Designing a minibinder against a DUF4830 protein

The target is a DUF4830 domain-containing protein from Bacillales, possibly just one domain of it. Its site combines an aromatic loop and adjoining helix with a second loop and nearby helical residues. The structures and effects described here are predictions, with no binding measurements behind them.

Target sequence: MKGYFFLFLTISLILAGCSSDVKKEIAKKHEEYLSSSGWHVESKTSDEIKTINYYPESLESLKIAGLDLEPYQGKEVKIITYLLKEGQTNGDKMSASIYEMDNEIIGGHGILENWSPGLFSLEDRKRLIEEGITQP

Starting binder, 63 residues: QYREYRPVDYEKNKAIIRENRERLKGVKEGDEEEARKIYEELKKEYGKKLNFPFADFLFLLQQ

Each round alters the template, meaning the best design so far. Binder residues are identified by position, while labels such as Y55 always belong to the target.

We begin with V to T at position 27 and E to Y at position 32. The loop valine grazes target Y55; the glutamate, in helix 2, rests on Y55 and P56 and hydrogen-bonds to the backbone of E57, despite their like charges. With these substitutions, the binder is predicted to bind less avidly. The threonine has no steady contact, and the tyrosine keeps only Y55. The lost contacts may outweigh any relief from repulsion, though neither substitution is tested alone.

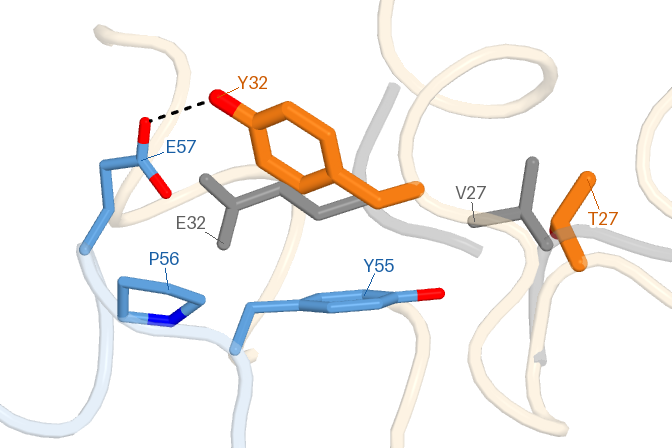
Binder substitutions V27T and E32Y near target Y55, P56 and E57, with old side chains gray, new ones orange and target residues blue. Dashes in these pictures mark polar contacts in a single prediction; the text goes by what most predictions agree on, which may be fewer bonds.

Next come E to K at position 4 and Y to F at position 10. The glutamate skims target S116, P117 and R127; the tyrosine, in helix 1, packs against E113, N114 and W115 and hydrogen-bonds to the L112 and W115 backbones. Against the template, this variant loses on predicted affinity. Lysine stays peripheral, while phenylalanine lacks the hydroxyl and loses both those bonds. That is a plausible cause, but the lysine may contribute.

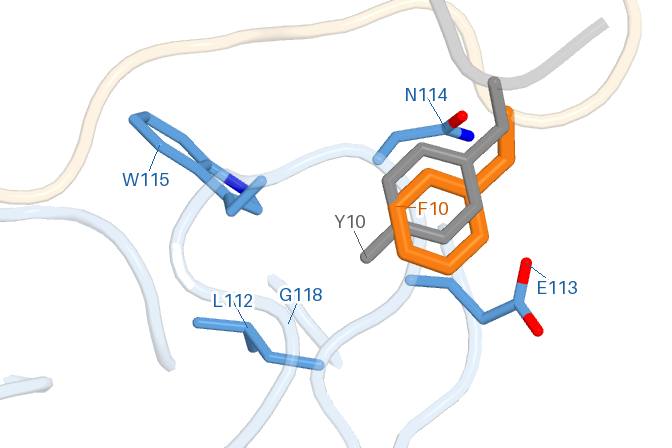
Binder Y10F beside target L112, E113, N114 and W115.

In helix 3, D to R at position 56 replaces a hydrogen-bond partner of target S116. The substitution is expected to weaken binding greatly. The complex can no longer be modelled with confidence, so there are no new contacts to read. Arginine's length or reversed charge may be responsible.

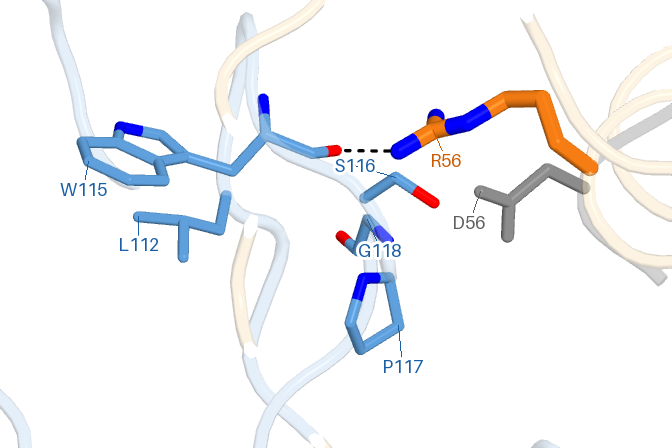
Binder D56R beside target W115, S116, P117 and G118.

The next round pairs A to R at position 35 with I to L at position 38, both in helix 2 and neither in steady contact. This variant is predicted to bind far more strongly and becomes the template. Arginine hydrogen-bonds to the side chain and backbone of target N53 and packs against N53 and Y55, while its own backbone bonds to Y55. Leucine just brushes Y55, and binder position 24 now leans on it too. Fuller engagement of this loop probably helps, though the credit belongs to the pair.

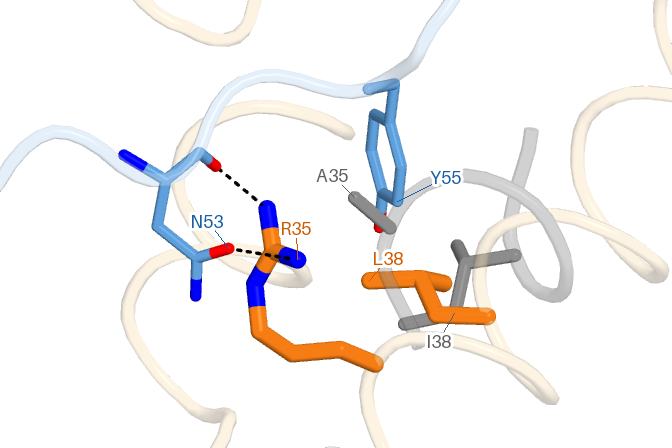
Binder A35R and I38L near target N53 and Y55, with the old binder laid onto the new pose.

In the binder's opening loop, R to L at position 6 changes a residue that pairs backbone to backbone with target S116. With leucine, the binder is modelled as binding much less avidly. The pairing survives and neighboring hydrogen bonds reshuffle, so the contacts do not explain the size of the drop.

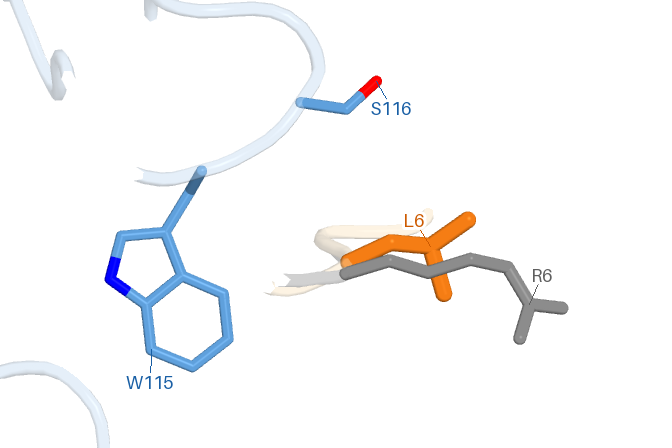
Binder R6L beside target W115 and S116.

Now R to P at position 6 accompanies V to I at position 8. Besides the arginine's pairing with target S116, this involves a valine that pairs with the N114 backbone and packs against W115 and S116. The variant loses heavily to the template on predicted affinity. Both pairings vanish: proline only grazes W115, and isoleucine has no steady contact. Proline cannot donate a backbone hydrogen bond, which may unseat this stretch, but its effect is not isolated.

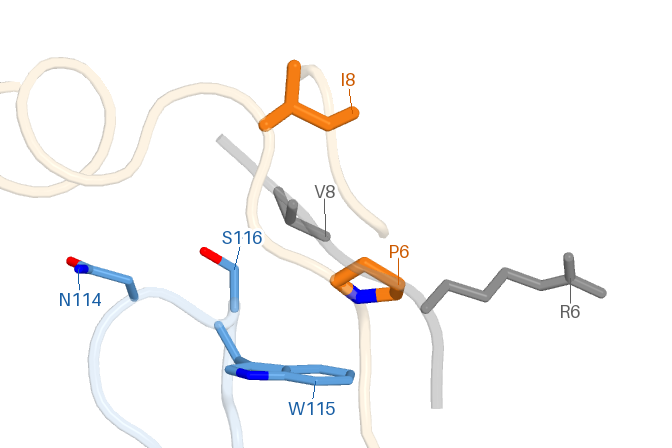
Binder R6P and V8I near target N114, W115 and S116.

In helix 3, F to M at position 59 changes a side chain lying against target S58, L62 and L119. This is expected to improve binding, and methionine joins the template. It keeps that packing and adds S61, although a backbone bond to S58 disappears. A flexible hydrophobic chain probably fits here better than a rigid ring.

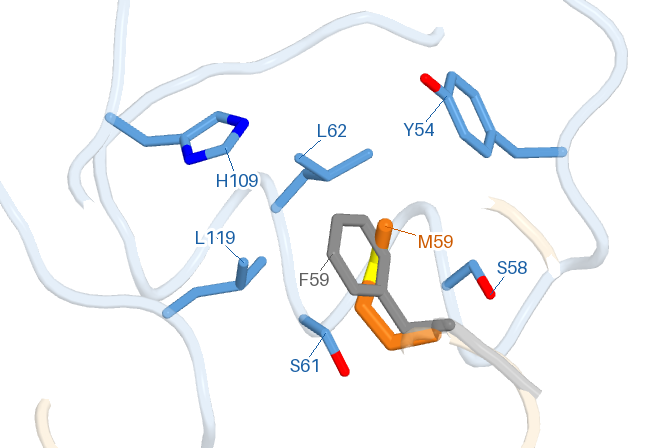
Binder F59M among target S58, S61, L62 and L119.

Back in the opening loop, P to D at position 7 replaces a ring resting on target W115. The variant is predicted to bind far less strongly than the template. Aspartate makes no steady contact, and positions 3 and 5 lose contacts too. Proline likely both covers the tryptophan and holds the loop in shape.

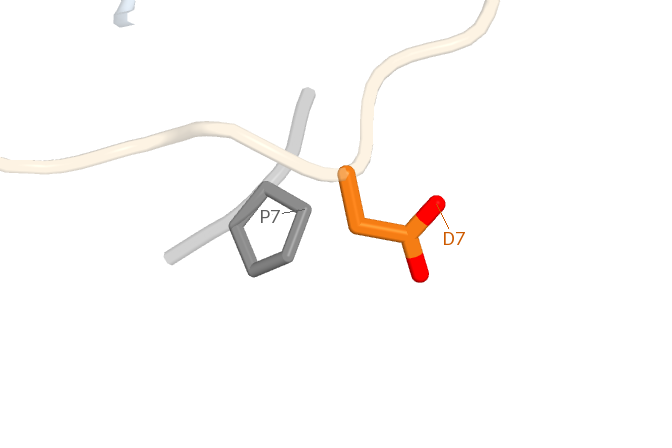
Binder P7D, with the old binder laid onto the new pose.

Next, R to Y at position 6 revisits the backbone partner of target S116. With tyrosine, the binder is predicted to bind less avidly. The position loses steady contact, and position 10 loses its bond to the W115 backbone. The loop may shift, though leucine shows that keeping the pairing is not enough.

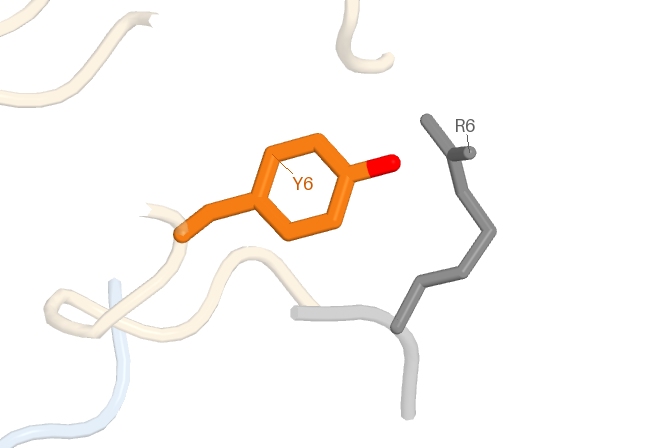
Binder R6Y, with the old binder laid onto the new pose.

With D to N at position 56, the residue replaced hydrogen-bonds to target S116 and packs against P117. Against the template, the variant loses badly on predicted affinity. Asparagine keeps both interactions, so the contacts offer no explanation. Taken with arginine, the result suggests that the negative charge matters.

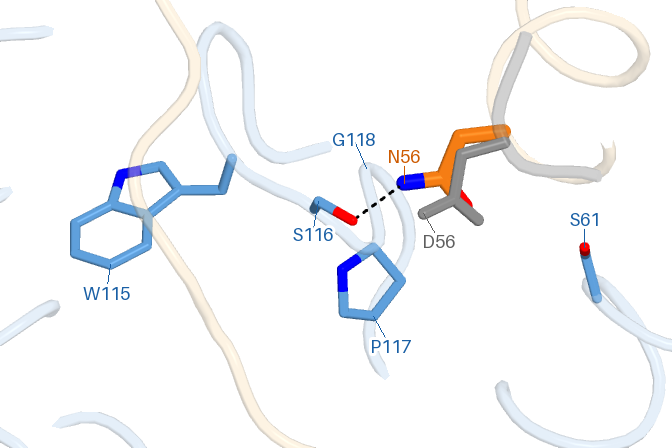
Binder D56N beside target S116 and P117.

F to Y at position 52 alters a loop residue that only brushes target S116. This is expected to leave binding about as it is, and the template stays. Tyrosine makes the same glancing contact, its hydroxyl apparently finding no partner on the target.

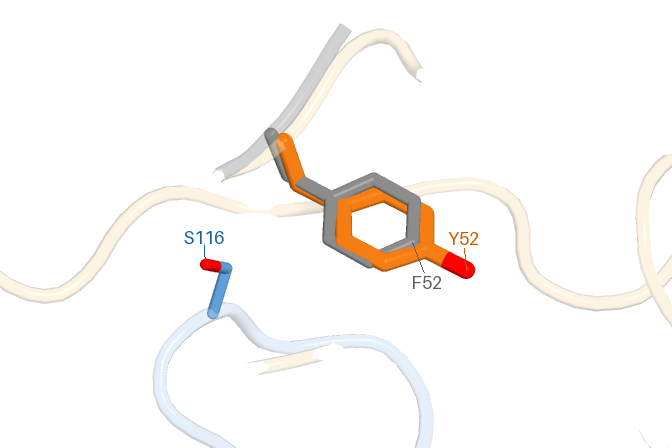
Binder F52Y near target S116.

Y to N at position 5 changes a loop residue nestled among target L112, W115, P117, R127, L128 and I133 and hydrogen-bonded to the L119 backbone. The variant is predicted to bind less strongly. Asparagine keeps the L119 bond and adds bonds to R127 and the P117 backbone, but packs only against L112. Polar contacts seem unable to replace a ring filling this largely hydrophobic pocket.

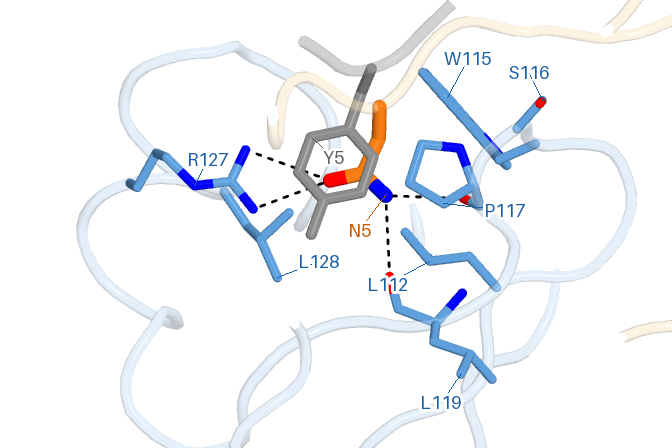
Binder Y5N among target L112, W115, P117, L119, R127 and L128.

In helix 3, L to E at position 58 replaces a side chain packed against target Y55 and E57. With glutamate, the binder is computed to bind much less avidly. It hydrogen-bonds to target S58 but gives up the packing, and position 24 also leaves Y55. Lost hydrophobic cover and repulsion from E57 are plausible reasons.

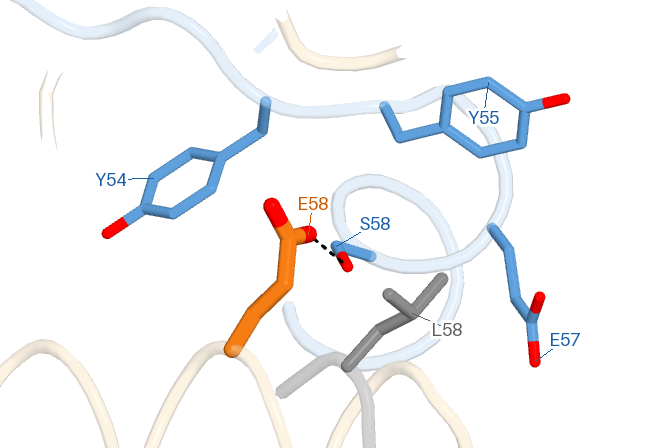
Binder L58E near target Y54, Y55, E57 and S58.

In helix 1, E to F at position 11 changes a residue at the fringe of target N114. The variant roughly ties on predicted affinity, and the template stays. Phenylalanine makes no steady contact, so this position probably contributes little.

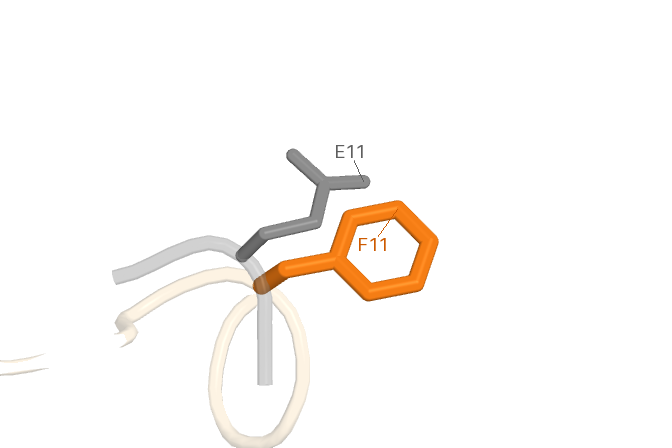
Binder E11F in close-up.

R to K at position 6 again changes the backbone partner of target S116. It is expected to leave binding essentially unchanged, so arginine remains. Lysine preserves the pairing. Since leucine and tyrosine fare worse, a long, positively charged side chain seems preferred, for reasons the contacts do not reveal.

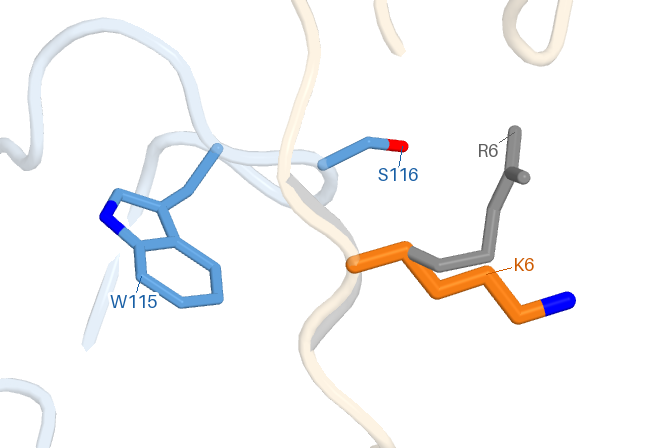
Binder R6K beside target W115 and S116.

Y to F at position 5 now comes with Q to L at position 62. The tyrosine fills its pocket and bonds to the target L119 backbone; the glutamine, in helix 3, packs against Y54 and Y55 and hydrogen-bonds to S58 and the N53 and Y55 backbones. The variant is predicted to bind far less strongly. Phenylalanine keeps the packing and adds F120 but loses the L119 bond, while leucine retains only Y54 packing. The missing hydrogen bonds likely matter, though their shares cannot be separated.

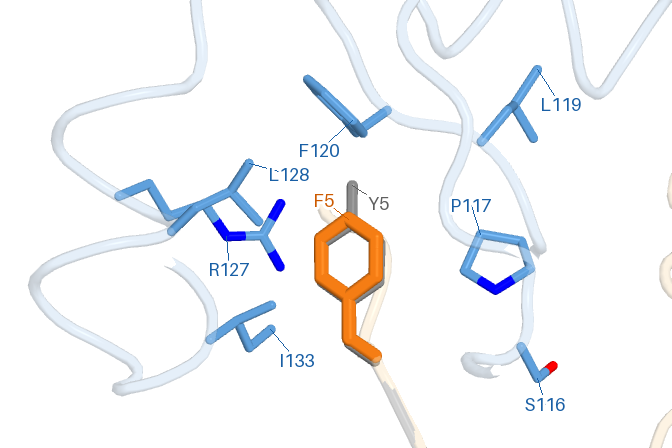
Binder Y5F among target P117, L119, F120, R127, L128 and I133.

The best design carries A to R at position 35, I to L at position 38 and F to M at position 59. It has a confidently modelled interface and is predicted to bind far better than the start.

Final sequence: QYREYRPVDYEKNKAIIRENRERLKGVKEGDEEERRKLYEELKKEYGKKLNFPFADFLMLLQQ

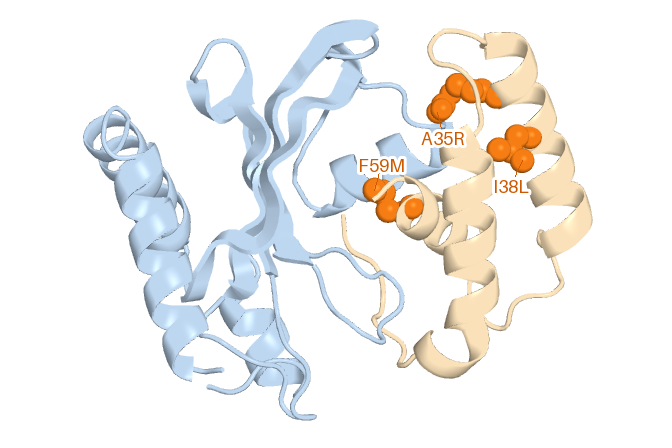
The final complex, with the target pale blue, the binder pale orange and side chains that differ from the start as orange spheres.

The predictions favor a binder that holds both target loops. Along target L112 to L119, they favor tyrosine at binder position 5, arginine or lysine at 6, proline at 7 and aspartate at 56. Paired substitutions also support keeping tyrosine at 10 and the backbone pairing at 8. Around target N53 to L62, they favor arginine at 35 together with leucine at 38, leucine at 58, methionine at 59 and, less certainly, glutamine at 62. Positions 11 and 52 tolerate the changes tried. The predictions argue against removing the charge at 6 or 56, putting acidic residues at 7 or 58, and trading well-packed side chains for extra hydrogen bonds.